# A nanobody against a DUF2007 domain-containing protein

The nanobody covers a mixed surface on its target, a DUF2007 domain-containing protein from Eubacteriales. A helix presents small side chains at one end and charged ones farther along. Beside it, strands and loops offer a phenylalanine, an arginine and a glutamate.

Target sequence: MALKEKALRRLGEKLTAANIPFAAGGEWLRCQLGQFAVYHTFDIVVSSADAARADKVLTKLGMRQEQPAPDGVFRCHYHFDGADVTLLAADVALETSGSAVVLGTSIPLLTESAWDAVAQLLQ

Starting nanobody: QVQLQESGGGLVQAGGSLRLSCKASGITFDDYLMTWYRQAPGKERELVALIFTGGFTHTVDSVKGRFTISRDNVQNTVYLEMNNLKPEDTAVYYCNADLFPPDGDYWGQGTQVTVSS

This is the structural model for those sequences.
Amino acid sequence: MALKEKALRRLGEKLTAANIPFAAGGEWLRCQLGQFAVYHTFDIVVSSADAARADKVLTKLGMRQEQPAPDGVFRCHYHFDGADVTLLAADVALETSGSAVVLGTSIPLLTESAWDAVAQLLQ
Amino acid sequence: QVQLQESGGGLVQAGGSLRLSCKASGITFDDYLMTWYRQAPGKERELVALIFTGGFTHTVDSVKGRFTISRDNVQNTVYLEMNNLKPEDTAVYYCNADLFPPDGDYWGQGTQVTVSS
Repeated sequence: MALKEKALRRLGEKLTAANIPFAAGGEWLRCQLGQFAVYHTFDIVVSSADAARADKVLTKLGMRQEQPAPDGVFRCHYHFDGADVTLLAADVALETSGSAVVLGTSIPLLTESAWDAVAQLLQ
Repeated sequence: QVQLQESGGGLVQAGGSLRLSCKASGITFDDYLMTWYRQAPGKERELVALIFTGGFTHTVDSVKGRFTISRDNVQNTVYLEMNNLKPEDTAVYYCNADLFPPDGDYWGQGTQVTVSS
């Protein structure tokens, strides 16, 4: 299956150009760690302070739909270039361990502990 | 036609409280991001607090714990409750709306808040 690499490259380029710190989480992160073989969505995490700026960037890329989320979490879905992307924003530290290079664009990867903290807020 | 009207500003003593309102009219969409900004004389306009349709809020550190943003979707009104006001909070406060789907953003005329020492 195509990994929607053009969509991921485009997303990474736009967030980087806007100087918005971000990192990948969710299923795609687990794939990069060798824990999952496939993913269906691409999860991006930013801090609460950057939620509006990140949303504005992603809204320009494709169709937008805000999703229900627990208190203190912003969750929004976007569809563009055949990919499903989820933006998550919360008061969390974006601790990263390395990055994945997608068509020449660097995508920072959350540490597992940082992703676990975000996932716990989603419960 | 979309219009935003701020109200609730005024003169208050330091330590006092005010509640600002921003009423939106002419909206045919249910979904928009509401943001309060402020601008003091001789300074750049700065973000204060924001609220998404789903209720997610963010408040900047300088007013966190003192200011609370909230939303009444029935009245199409966003509020800024300001407590423990300080002279440095003196500014014109503006509300801003970004609509979804996007068709630009909208601004109110502003409401003056003056905090005396």

All structures and outcomes here come from computational prediction, with no assay behind them. Residues are numbered sequentially along each chain, without an antibody numbering scheme. Each variant is made from, and compared with, the best design so far, called the template.

In the starting design, binder CDR2 lies across target S48, A49, A51, A52 and D55 on the helix and the neighboring G72, V73 and F74, and its backbone reaches target E66. CDR1 and CDR3 both meet target R64, and CDR3 also touches target T59.

## The strand at target R64 and E66

The first variant is D31E/F100W. Binder D31 in CDR1 forms a salt bridge with target R64 while sitting near the like charge of target E66, and binder F100 in CDR3 rests against the same arginine. Computationally, the binder carrying D31E/F100W binds unfavorably compared with the template.

E31 holds no lasting contact, and W100 only grazes target D55, K56 and R64. Binder P102 also leaves target T59. A new hydrogen bond from binder T53 to target E66 and a salt bridge from binder K64 to target D91 apparently do not compensate. The larger side chains may fit poorly around R64, though their effects cannot be separated.

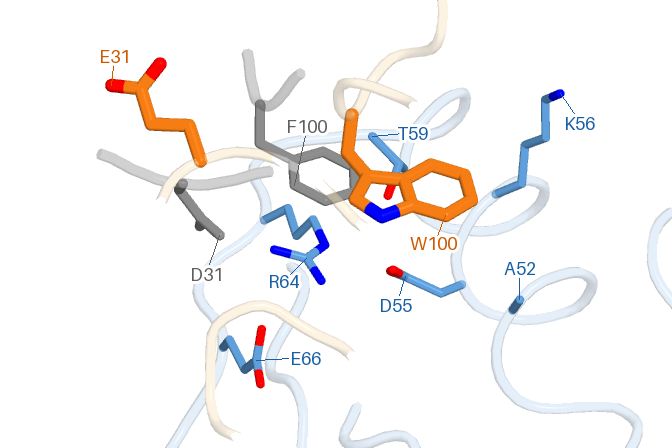
D31E/F100W near target D55, K56, R64 and E66, with old side chains in gray, new ones in orange and target residues in blue. The close-ups each come from a single predicted structure, whose polar contacts are dashed; the text goes by what most predictions agree on, which may be fewer bonds.

G54R places a long side chain on a CDR2 glycine whose backbone hydrogen-bonds to target E66. The mutation is predicted to leave affinity about the same, and the template stays. R54 keeps that bond, adds one to the backbone of E66, and lies along target E66, Q67 and P68, while binder F56 loses touch with target A51. That loss, or the cost of ordering a flexible arginine, may offset the new contacts.

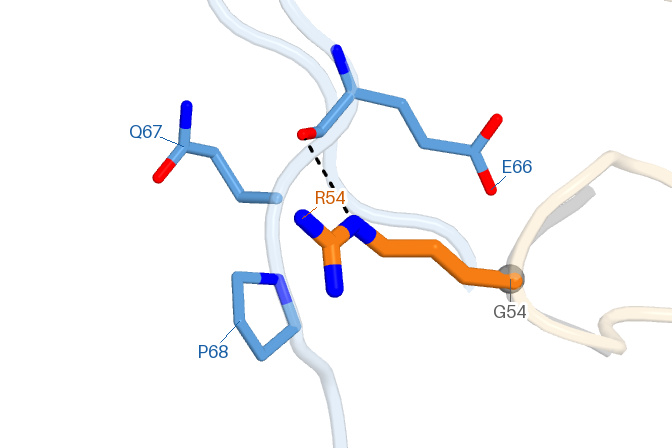
G54R beside target E66, Q67 and P68.

## CDR2 and the patch around target F74

L50F/F56G changes two CDR2 residues. Binder L50 only brushes target A52, whereas binder F56 nestles among target S48, A51, G72, V73 and F74. The variant is expected to bind far less tightly than the template. No reliable binding arrangement emerges, so there are no new contacts to read. Removing a well-packed ring is a plausible cause, although the added bulk at position 50 may contribute.

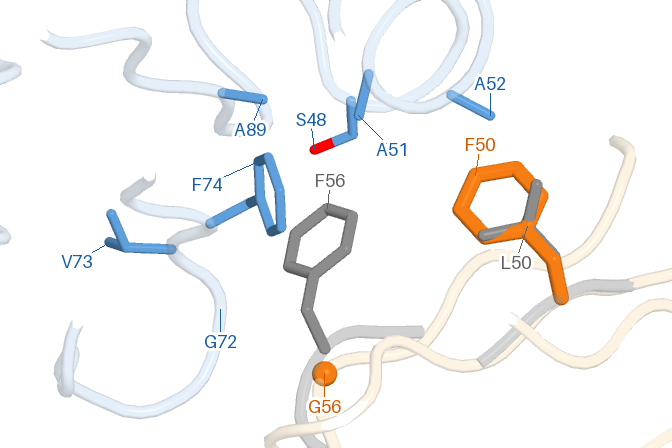
L50F/F56G laid onto the template's pose, near target S48, A51, A52 and F74.

F52K replaces the binder ring that lies against target A51, A52, D55 and F74. In the computation, this binder compares very unfavorably with the template, and its position on the target becomes uncertain. A lysine could in principle pair with D55, but the rest of this patch is nonpolar. It probably needs a broad hydrophobic face and tolerates a buried charge poorly.

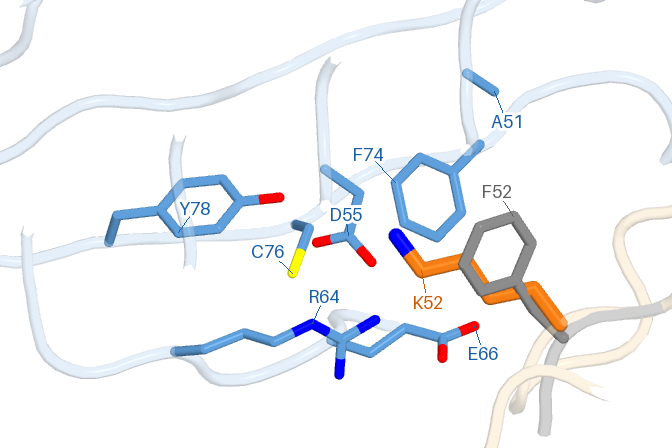
F52K superimposed on the template's pose, with target A51, D55 and F74.

G54N/F100M alters the binder glycine bonded to target E66 and the binder ring against target R64. Together the mutations severely compromise predicted affinity, and the complex has no dependable geometry. Asparagine may disturb the CDR2 turn, or methionine may lack the flat surface that suits an arginine neighbor. This pair does not distinguish the two.

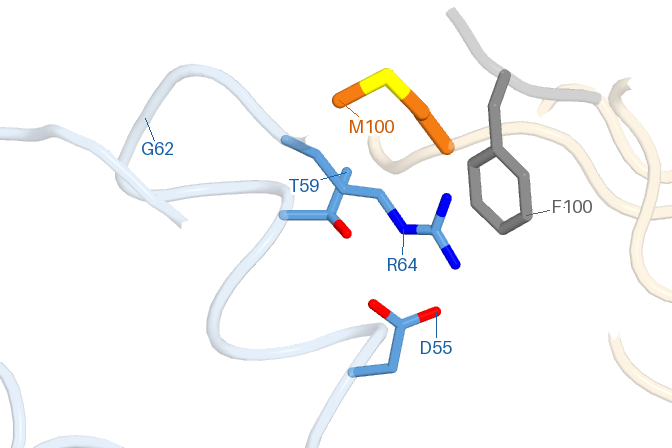
F100M laid onto the template's pose, near target D55, T59 and R64.

F56I/F100M exchanges two binder rings for aliphatic side chains, one at the patch around target F74 and one at target R64. By prediction, the variant should bind much less tightly than the template. It finds no well-defined placement. Both replacements are hydrophobic, which suggests that hydrophobicity alone is insufficient at one or both sites.

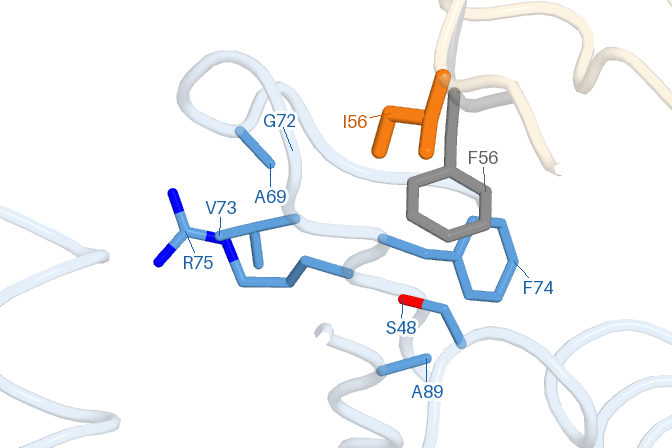
F56I overlaid on the template's pose, among target S48, G72, V73 and F74.

F56V changes only the binder ring that spans target S48, A51 and G72 through F74. Computationally, the binder carrying F56V binds far more weakly than the template, with no trustworthy docked position. This single mutation shows that position 56 matters in its own right. Short, branched valine probably cannot cover both the helix and the adjacent loop as phenylalanine does.

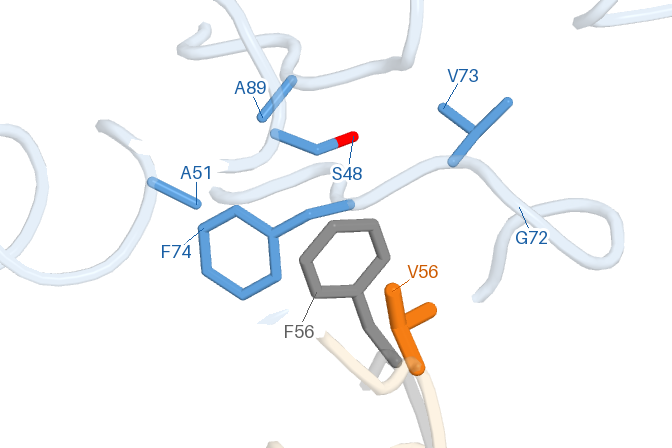
F56V laid onto the template's pose, with target S48, A51, V73 and F74.

F56H/F100W keeps rings at the binder positions that contact the target's F74 patch and R64. The mutations are predicted to cut affinity sharply, and the binding mode is unresolved. Histidine is smaller and more polar than phenylalanine, so it may suit the patch poorly. W100, also present in the first variant, could share the responsibility.

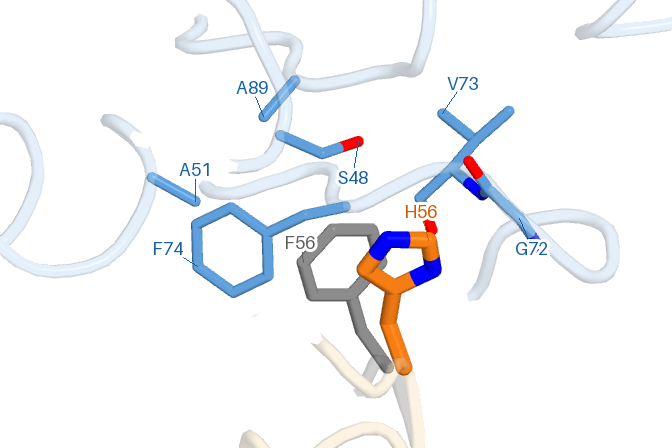
F56H superimposed on the template's pose, beside target S48, G72 and F74.

G54H/D98Q changes the binder glycine at target E66 and a CDR3 aspartate that only skims target K56. The variant is expected to bind much more weakly than the template. No credible interface is available to explain why. Arginine is tolerated at position 54, so the mere presence of a side chain there is unlikely to be the cause.

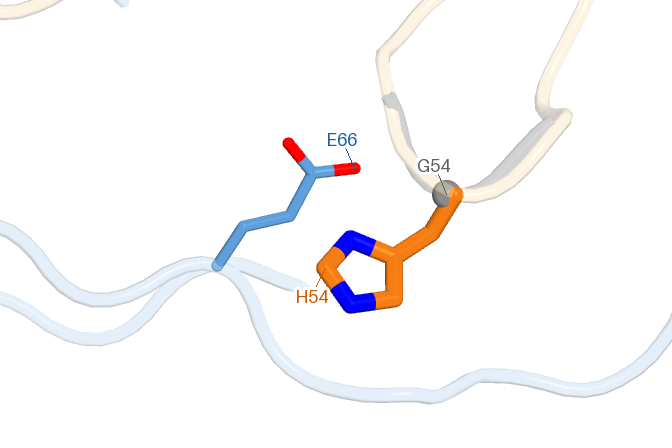
G54H next to target E66.

F52G/F100M removes the binder side chain covering target A51, A52, D55 and F74, and replaces the ring at target R64. Modelled binding compares very unfavorably with the template, and the nanobody has no clear seat on the target. Given the F52K result, losing the ring at position 52 is a likely contributor, though M100 is not tested alone.

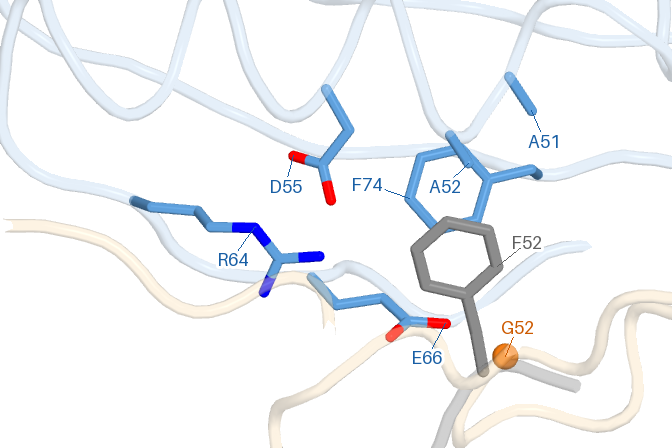
F52G near target A51, A52, D55 and F74.

## The helix at target D55 and the adjoining strand

L99I/F100Y changes neighboring CDR3 residues. Binder L99 has no persistent target contact, and F100 leans on target R64. The mutations boost predicted affinity, and this variant becomes the template.

Y100 hydrogen-bonds to target D55 and sits against D55, T59 and R64. I99 makes no stable contact either, and binder F56 loses its contact with target A51. Tyrosine plausibly helps by keeping a ring beside the arginine while offering a hydroxyl to the aspartate, but an effect of I99 on loop shape cannot be excluded.

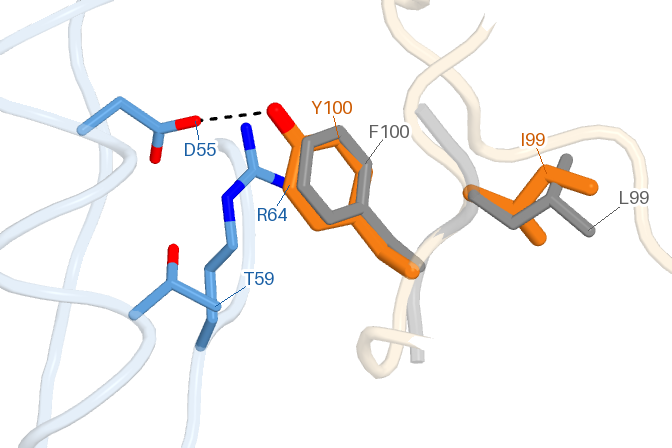
L99I/F100Y with target D55, T59 and R64.

G54R/G104A replaces two binder glycines, the first bonded through its backbone to target E66 and the second, in CDR3, without a regular target partner. The variant is expected to bind less tightly than the template and is not kept. R54 again hydrogen-bonds with E66 and lies along target E66 through P68, while A104 gains no partner. These contacts do not explain the decline. Since G54R alone is neutral in the starting design, alanine may be straining CDR3.

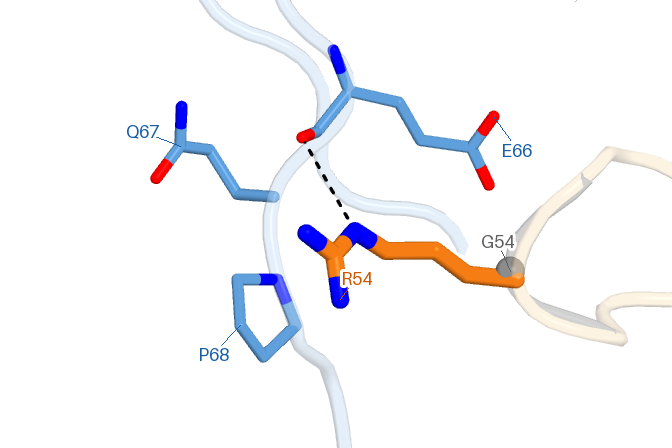
G54R alongside target E66, Q67 and P68.

D31N removes the charge from the binder residue that pairs with target R64 and lies near target E66. Computationally, the binder carrying D31N binds unfavorably compared with the template. N31 makes only glancing contact with R64. The salt bridge therefore seems worth more than any relief from repulsion by E66. The earlier D31E variant hints that reach matters as well as charge.

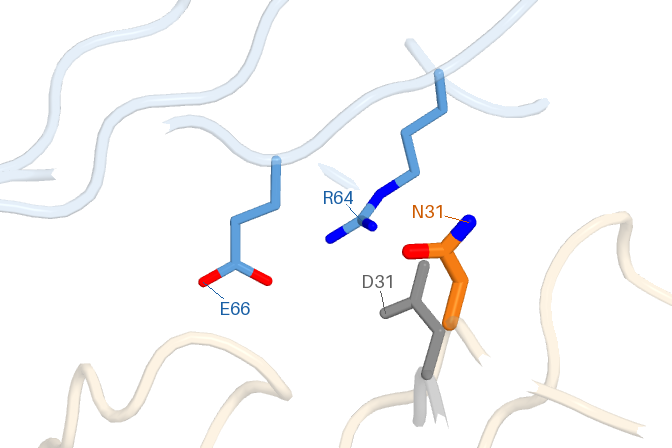
D31N near target R64 and E66.

F29S/G54R combines a change at binder F29, a CDR1 residue with no sustained target contact, with replacement of the glycine bonded to target E66. The pair raises predicted affinity, and both mutations join L99I/F100Y in the template.

S29 does not engage the target. R54 makes its familiar bonds to E66 and contacts with target Q67 and P68, and the backbone of binder T53 now also bonds to E66. Arginine makes the same contacts in variants that do not improve, so they cannot be the whole explanation. S29 may let the neighboring loops settle differently, but its contribution is not isolated.

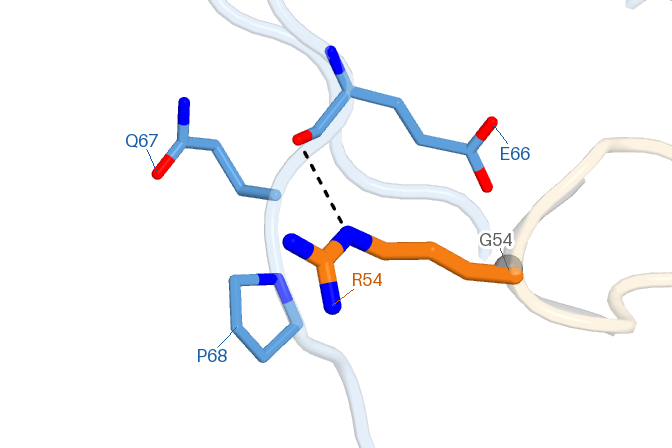
G54R with target E66, Q67 and P68.

## The two ends of the target helix

R54T/F56Y shortens the binder side chain lying along target E66 through P68 and adds a hydroxyl to the ring against target S48, G72, V73 and F74. The variant should, by prediction, bind far less tightly than the template. Its placement is too uncertain to assign contacts. The hydroxyl may be hard to accommodate, or branched threonine may distort the CDR2 turn.

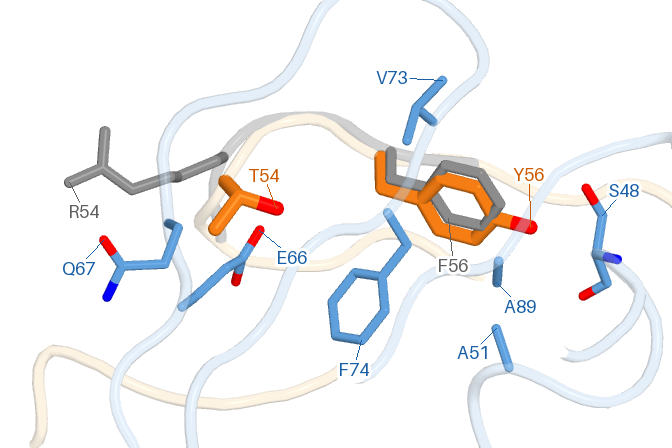
R54T/F56Y laid onto the template's pose, near target S48, E66, Q67 and F74.

D98F replaces a binder aspartate that, in the current template, forms a salt bridge with target K56. Computationally, the binder carrying D98F binds favorably compared with the template and takes its place. F98 rests against target K56 and T59, and binder Y100 regains close packing with target D55. An exposed salt bridge often yields little net energy because water competes for both charges. Covering the lysine's hydrocarbon stem and the threonine's methyl group is probably worth more here.

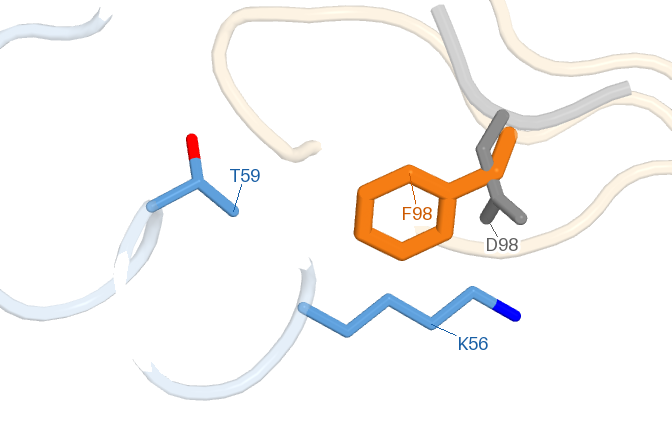
D98F beside target K56 and T59.

L50G/F56Y removes the binder leucine that lightly touches target A52 and modifies the ring at target S48, G72, V73 and F74. The mutations greatly compromise predicted affinity, and the template stays.

G50 has no lasting contact. Y56 hydrogen-bonds to S48 and remains against G72 through F74, but the nanobody shifts: binder H58 leaves target S48 and A49, and binder P102 leaves target T59. The new bond apparently cannot repay the lost packing. Both Y56 variants fare badly, which casts suspicion on the hydroxyl, although losing L50 may also undermine CDR2.

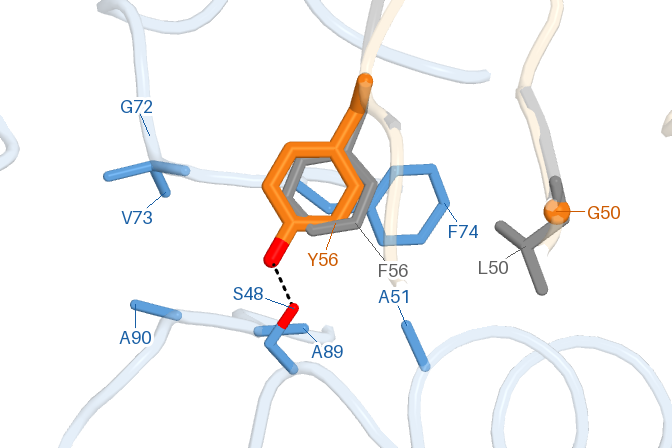
L50G/F56Y near target S48, G72, V73 and F74.

## The whole interface

The best design carries F29S/G54R/D98F/L99I/F100Y. It is predicted to bind far better than the starting nanobody, and its interface is modelled with confidence.

Final nanobody: QVQLQESGGGLVQAGGSLRLSCKASGITSDDYLMTWYRQAPGKERELVALIFTRGFTHTVDSVKGRFTISRDNVQNTVYLEMNNLKPEDTAVYYCNAFIYPPDGDYWGQGTQVTVSS

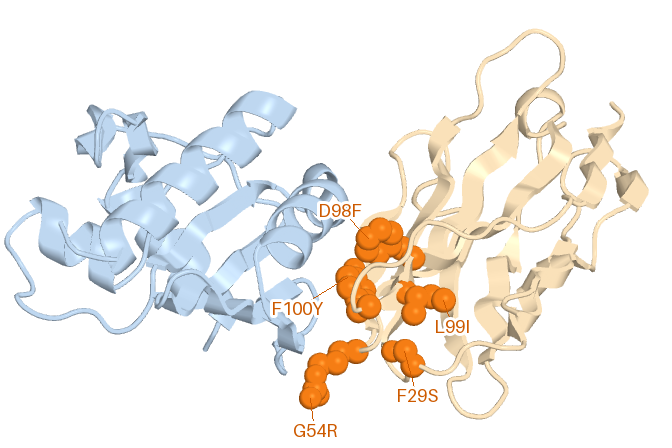
The final complex, with the target in pale blue, the binder in pale orange and side chains that differ from the start as orange spheres.

The predictions favor phenylalanine at binder positions 52 and 56, covering target F74 and the small residues around it, with binder H58 alongside on target S48 and A49. Farther along the helix they favor aromatic CDR3 residues: F98 against target K56 and T59, and Y100, introduced with I99, bonding to target D55 beside R64. Binder P102 extends this packing over target T59 and K60.

On the polar side, they favor a short acidic residue at binder position 31 to pair with target R64. The backbones of binder T53 and R54 hold target E66, and binder framework K64 pairs with target D91. Arginine at position 54 accompanies a gain only together with F29S.

The clearest things to avoid are lysine at binder position 52, a small aliphatic residue at 56 and loss of the charge at 31. Every other replacement tried at 52 or 56, and methionine or tryptophan at 100, also comes with weaker predicted binding, although always alongside a second mutation.